Mutations in a minibinder against a Spongiactinospora anti-sigma factor antagonist

The target is an anti-sigma factor antagonist from Spongiactinospora.

Target sequence: MDDDTLTIATATRHGVLVVRPAGRLVWNTAGIWHSWLETLPQDRLDGPVLIDLAELAFLDATGVSCLINAHRHLRRPGAAVAFARPGARVTRWLQVTGLLALLPVFDTTEAALRSLLRPMVTP

Starting binder: MSKKLKKVLKAIKEFIEEIKNGDKYGFSPEVLRIINELLEDYDDYSEEEKEEIKEAFKEGLKENLKKLN

The predicted pose of the binder on its target:
Amino acid sequence: MDDDTLTIATATRHGVLVVRPAGRLVWNTAGIWHSWLETLPQDRLDGPVLIDLAELAFLDATGVSCLINAHRHLRRPGAAVAFARPGARVTRWLQVTGLLALLPVFDTTEAALRSLLRPMVTP
Amino acid sequence: MSKKLKKVLKAIKEFIEEIKNGDKYGFSPEVLRIINELLEDYDDYSEEEKEEIKEAFKEGLKENLKKLN
Repeated sequence: MDDDTLTIATATRHGVLVVRPAGRLVWNTAGIWHSWLETLPQDRLDGPVLIDLAELAFLDATGVSCLINAHRHLRRPGAAVAFARPGARVTRWLQVTGLLALLPVFDTTEAALRSLLRPMVTP
Repeated sequence: MSKKLKKVLKAIKEFIEEIKNGDKYGFSPEVLRIINELLEDYDDYSEEEKEEIKEAFKEGLKENLKKLN
């Protein structure tokens, strides 16, 4: 039980909610993540979301489930969710699980924002 | 297939099932240990075993992500 901490910062860029977890997303910090998701004000969920992983230093298998759950929880018709700037450990998890092919993951926040802000083809 | 790989594939299935349930029942400590060790040991698997591991995750997670649409 080492010094496991998780903090979550948010900002808005061009109408996109940018969520920036920092530290370790693991079995004993997952509760912080889940509580944050449940208490997020609904008026901040009416547009696309970018989860910026640049400060996420470590995750375990529980942390992977947390990222999947965030995508499921935050995605809405007309409002996509993307991830940006995974470090080496996060990238390795995404590779082993095949999530790179299933989730919109970008190397930069700019690429992620461009993807989230482009017009969607809808009927 | 080896006994180790069978155990890993079973753990992947259980891991994905709990994700599908929204973490309602919690992850078994044994499943978490096996999945976490898989990440560390991944390079020790043959290319054929790695493909089986990737397919087990991909198929289950693909279904999970589709339910959001």

All structures and outcomes here are computer predictions, and none is a laboratory measurement.

The binder mutant D23E/D43F/L61I/L68N scores below the starting design. E23 hydrogen-bonds to the target's H34 and S65 instead of N69, and I61 adds target L102 to its contacts with I68 and L99. However, F43 only rests against target R92, where aspartate formed a salt bridge, and N68 gives up the leucine's packing with target R72. Binder L39 also leaves target V96. These losses may outweigh the additions, but no single mutation can be blamed.

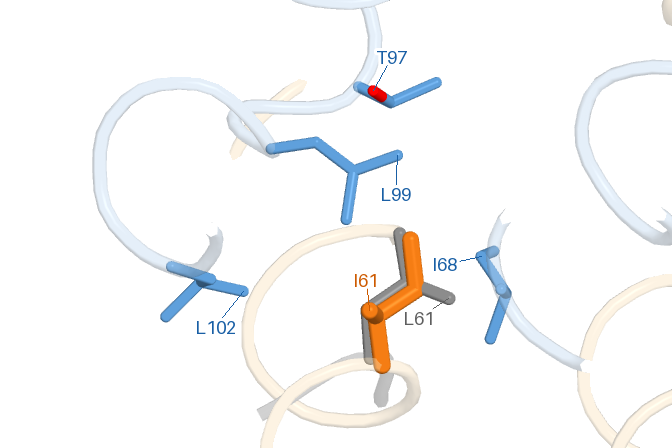
L61I beside target I68, T97, L99 and L102, with the old side chain in gray, the new one in orange and target residues in blue. Only one of the repeated predictions is pictured each time, with dashes for its possible hydrogen bonds; a bond that most other predictions lack is treated as absent in the text.

With N64V, in helix 3 of the binder, computed binding goes up. The asparagine only grazes target R72, whereas valine lies against it and makes a backbone hydrogen bond to it. Binder L65 also gains a backbone hydrogen bond to target R75. A small nonpolar group probably suits the hydrocarbon stretch of the arginine side chain. This mutant becomes the running best.

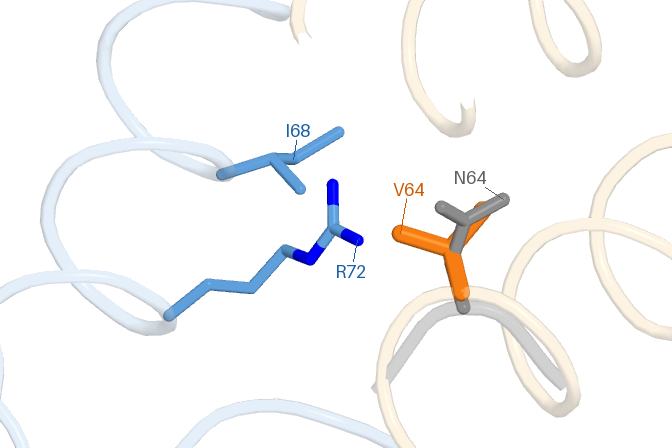
N64V with target I68 and R72.

L68P, in the binder's C-terminal loop, leaves the ranking essentially unchanged. In the running best the leucine sits against target R75. Proline hardly reaches that residue, and binder K62 loses contact with target L102. Both contacts appear dispensable here, and L68 stays.

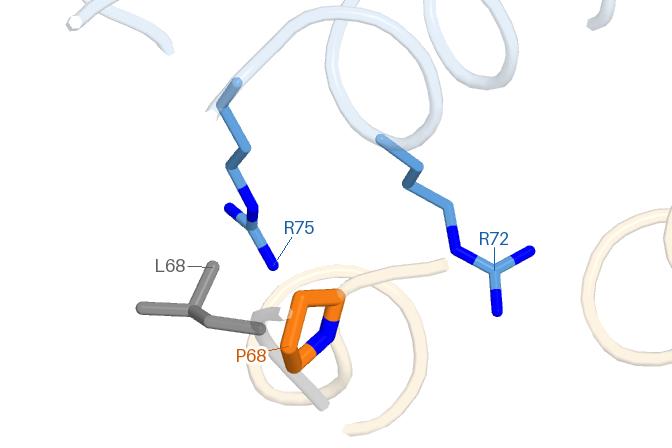
L68P with target R72 and R75.

K54Q, in helix 3, scores level with the running best. Glutamine hydrogen-bonds to the backbone of target Q95 and V96, which lysine only brushes. New hydrogen bonds may bring little when they replace bonds to water, and the mutation is not kept.

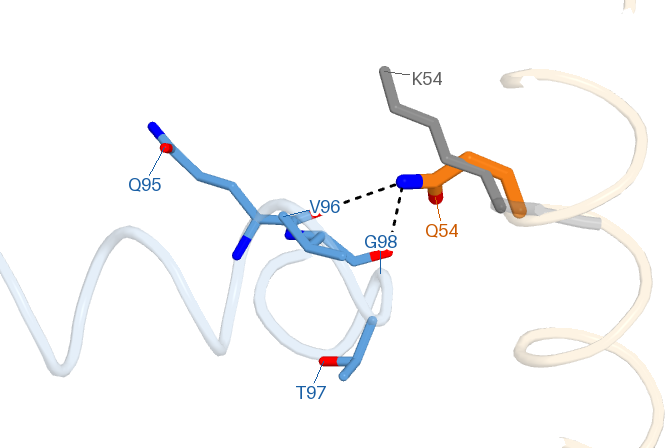
K54Q with target Q95, V96, T97 and G98.

F57S, also in helix 3, brings a large predicted loss. Serine still touches target T97, as phenylalanine does, and binder K24 gains contact with target H34, so the contacts do not explain the drop. Replacing a large aromatic ring with a small polar group may leave a cavity at the interface or between the binder's helices. F57 is retained.

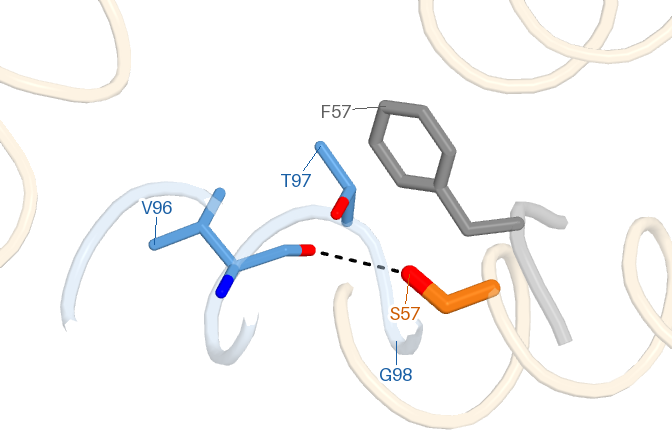
F57S with target V96, T97 and G98.

E40K/D43E/K62R/L65M ranks lower than the running best. Reversing the charge at binder position 40 removes the salt bridge to target R89, although E43 preserves the one to R92. Binder R62 has only slight contact with target L102. M65 keeps the leucine's packing with target L102 and L103 and adds H71, but loses the backbone hydrogen bond to R75. Extra positive charge near an arginine-rich surface could contribute, though the mutations are not separated. None is carried forward.

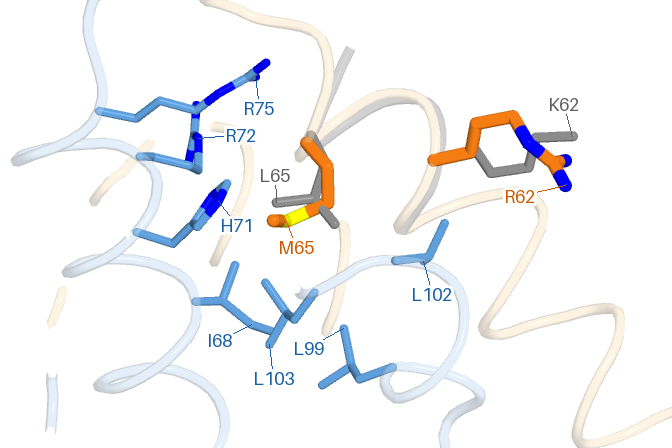
L65M and K62R with target I68, H71, R72, R75, L99, L102 and L103.

L39V/E40P/D43E/L65R is expected to hurt binding. V39 still meets target R92, W93 and V96 but lacks the backbone hydrogen bond to R92. P40 cannot pair with target R89 and may strain helix 2, while E43 keeps its salt bridge. Binder R65 holds target L102 but loses L103 and R75. Binder L68 picks up target H71 and R75, yet K62 leaves target L102 and binder V64 loses its hydrogen bond to R72. The cause cannot be narrowed to one mutation, and the set is dropped.

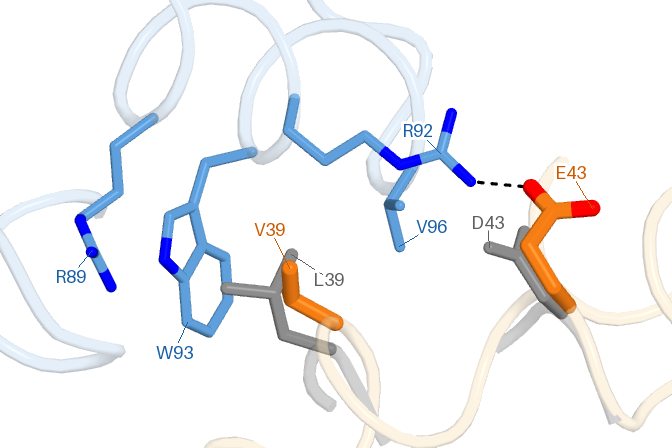
L39V and D43E with target R89, R92, W93 and V96.

F15L/I19Y/F27A/L39F scores far below the running best. In helix 1, F15 lies against target A61 and S65, whereas L15 only skims S65. In the following loop, A27 has no lasting contact to replace that of F27 with target S65. Y19 keeps the isoleucine's contacts and adds a hydrogen bond to S65, and F39 exchanges target V96 for R89 while retaining R92 and W93. Shrinking both phenylalanines plausibly uncovers the patch around target A61 and S65, but this remains an inference from a combined change. The running best is unchanged.

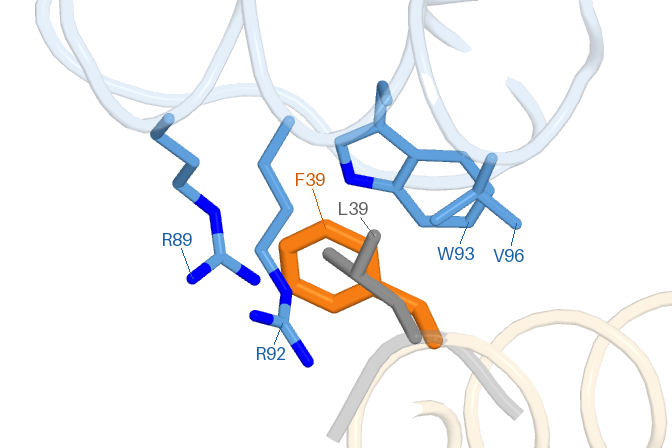
L39F with target R89, R92, W93 and V96.

K58Y, in helix 3, makes no appreciable difference to computed binding. Lysine is at the fringe of target T97, while tyrosine settles against target L102. Binder K62 and L65 already cover that leucine, which may be why more packing adds so little. K58 stays.

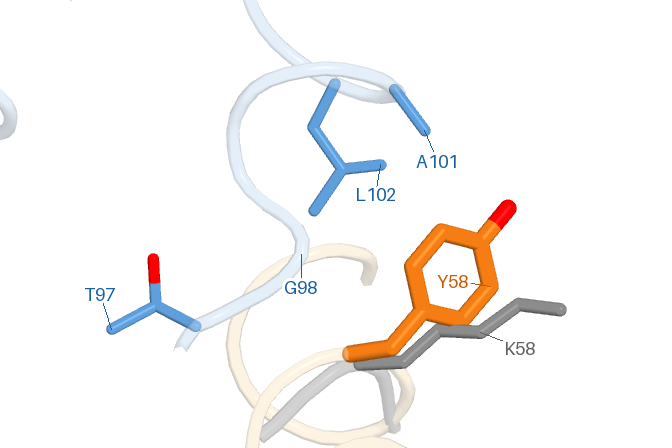
K58Y with target T97, G98, A101 and L102.

I19T/F27L/L39F/Y42F gives a predicted gain. T19 keeps the isoleucine's contacts with target S65, I68 and R72, adding a hydrogen bond to S65 and a backbone hydrogen bond to N69. L27 lies against target A61 and T62 rather than S65. Binder F15 now also reaches target V64 and I68, and K20 makes a backbone hydrogen bond to target R72. In helix 2, F39 contacts target R89, R92 and W93, without the leucine's V96 contact or backbone hydrogen bond, and F42 meets V96 as tyrosine did.

Smaller side chains at 19 and 27 may let helix 1 sit closer, with threonine suiting the partly polar surface. No mutation earns the credit alone, and L39F also occurs in the much poorer F15L/I19Y/F27A/L39F. All four are carried forward in the new running best.

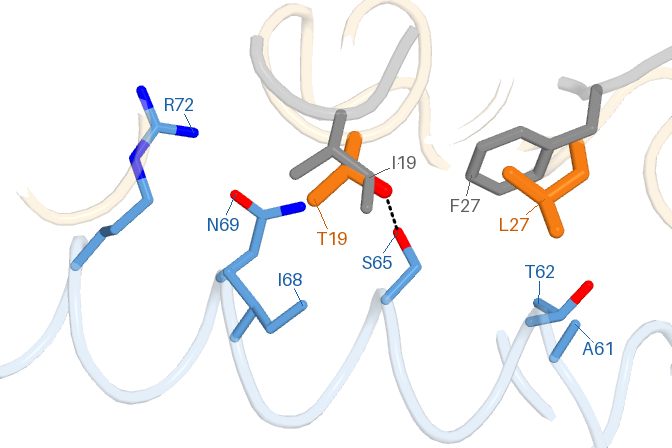
I19T and F27L with target A61, T62, S65, I68, N69 and R72.

On this background, K54Q neither raises nor lowers the ranking appreciably. Glutamine hydrogen-bonds to the backbone of target Q95, where lysine makes only glancing contact with Q95 and V96. As before, the added polar contact brings no predicted benefit, and K54 remains.

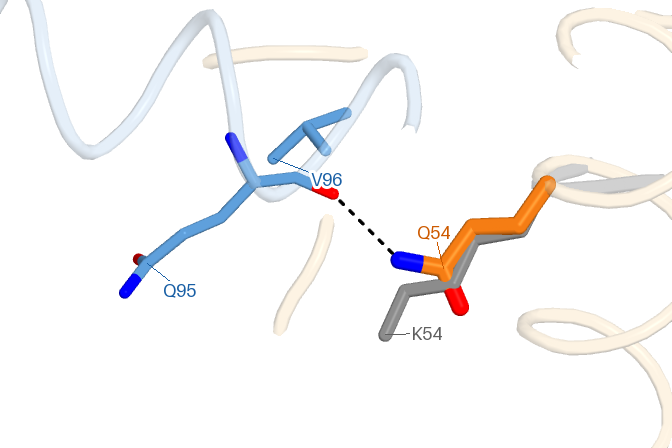
K54Q with target Q95 and V96.

I35V, in helix 2, ranks alongside the running best. Valine is one carbon smaller but contacts the same target residues, A61 and W93. Either branched nonpolar side chain seems adequate, and isoleucine is kept.

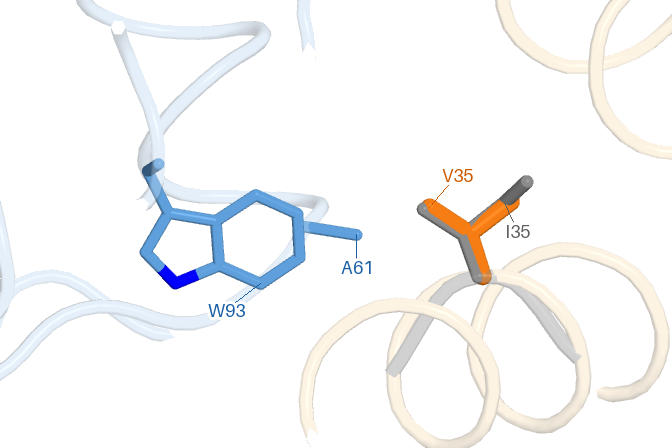
I35V with target A61 and W93.

Computed binding holds steady with E40D, although the shorter aspartate loses the salt bridge to target R89 and finds no other stable partner. The bridge therefore appears dispensable, at least while the position stays acidic. Its loss alone is unlikely to explain the lower ranks of the mutants containing E40K and E40P. E40 stays.

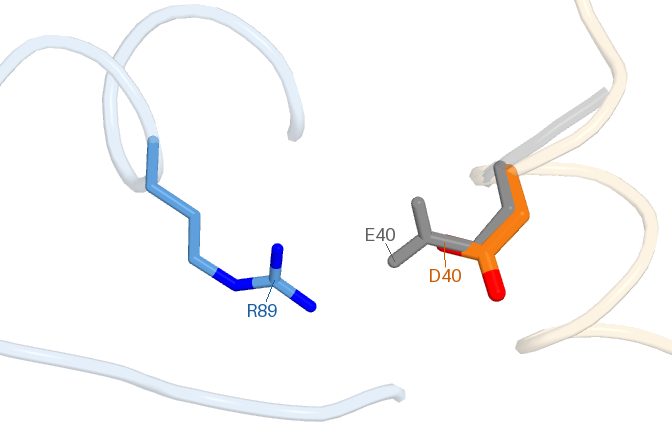
E40D with target R89.

D23T, in the loop after helix 1, produces neither a predicted gain nor a loss. In the running best, aspartate lies only at the edge of target H34, and threonine does the same. The position seems peripheral in this design, and the mutation is not adopted.

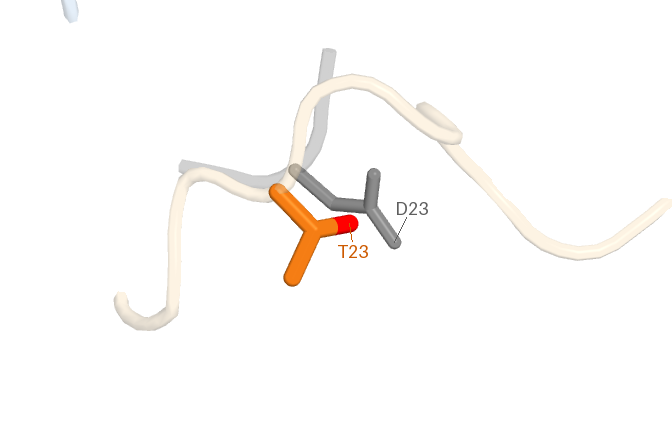
D23T, with no target residue near enough to be drawn.

With K20N/K24Y/F39I/F42I, computed binding goes down sharply. The binder sits differently on the target, and none of the new side chains holds a consistent contact. Binder position 20 loses its backbone hydrogen bond to target R72, 24 loses H34, 39 loses R89, R92 and W93, and 42 loses V96. Binder L32 also leaves target W27, and the salt bridge from D43 to target R92 breaks. Removing both aromatic rings from helix 2 may unseat it, but the altered placement and simultaneous mutations obscure the cause. The set is discarded.

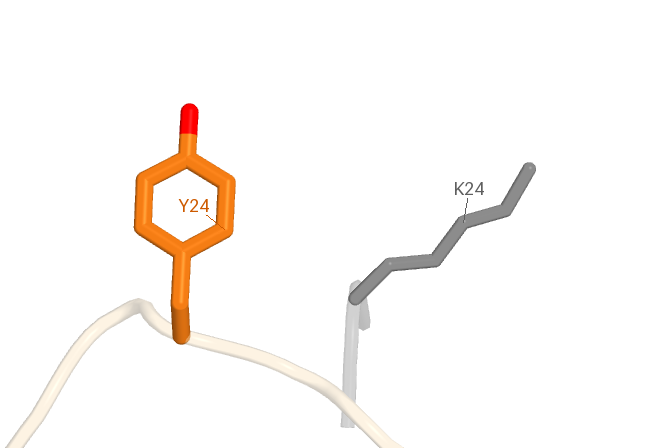
K24Y, with the old binder laid onto the new pose and no target residue near enough to be drawn.

L27V ranks lower than the running best. Leucine covers target A61 and T62, whereas valine only grazes S65. The losses spread, with binder F15 leaving target I68, L32 leaving W27 and K62 leaving L102. Valine is probably too short to brace this loop against the target, consistent with the lack of contact from alanine earlier. L27 is kept.

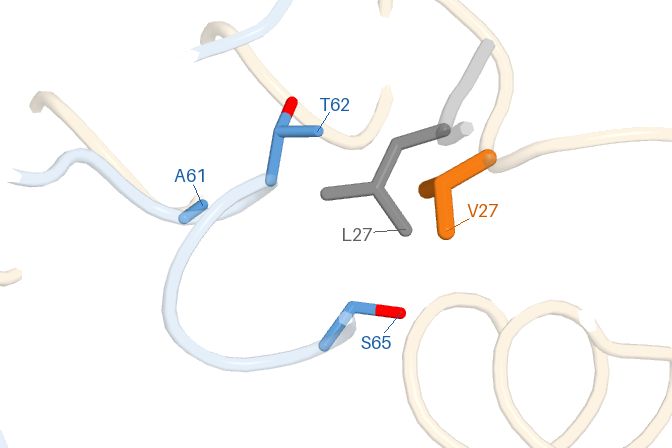
L27V with target A61, T62 and S65.

L61E, in helix 3, scores on a par with the running best. Glutamate gives up target I68 but keeps L99, adds L102 and forms a salt bridge with R72. Binder I16 gains a backbone hydrogen bond to target R72, and T19 gains packing with N69 and R72. In exchange, binder F15 loses target I68, K20 loses its bond to R72 and L27 loses A61. The gains and losses appear to cancel, and L61 remains.

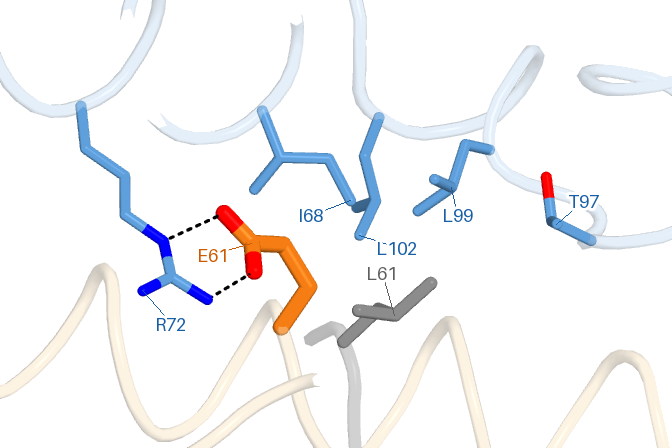
L61E with target I68, R72, T97, L99 and L102.

The best design overall is I19T/F27L/L39F/Y42F/N64V. It scores far above the starting binder, and its interface is predicted with confidence.

Final binder: MSKKLKKVLKAIKEFIEETKNGDKYGLSPEVLRIINELFEDFDDYSEEEKEEIKEAFKEGLKEVLKKLN

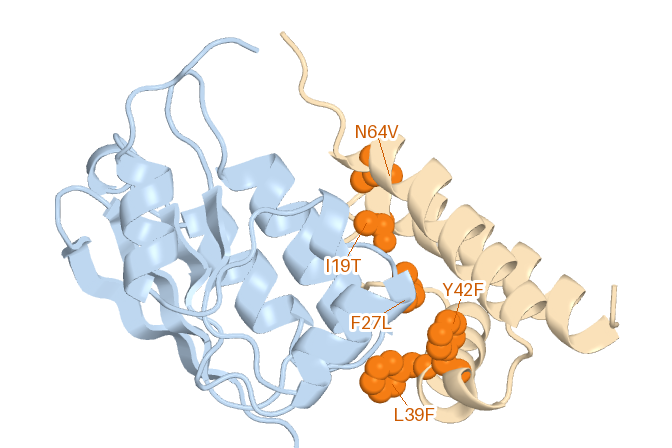
The whole final complex, with the target in pale blue, the binder in pale orange and side chains that differ from the start as orange spheres.

The predictions favor a binder that covers this target's helices with nonpolar side chains and meets its polar groups at the margins. Single mutations give the clearest support for a large hydrophobic residue at binder position 57, against target T97, for leucine over valine at 27, against target A61 and T62, and for valine over asparagine at 64, against target R72.

Evidence from combined mutations also favors F15 over the target patch from A61 to I68, a small hydroxyl-bearing residue at 19 beside target S65, and aromatic rings at 39 and 42 against target R89, R92, W93 and V96. An acid at 43 pairs with target R92, and leucine at 65 covers target L102 and L103. Binder position 35 accepts isoleucine or valine, and 61 accepts leucine or glutamate, while the single substitutions at 23, 40, 54, 58 and 68 make little predicted difference.

The changes to avoid are serine at 57 and short side chains at 27. Less certainly, the predictions also disfavor shrinking the aromatics at 15, 39 and 42, and placing extra positive charge near the target's arginines.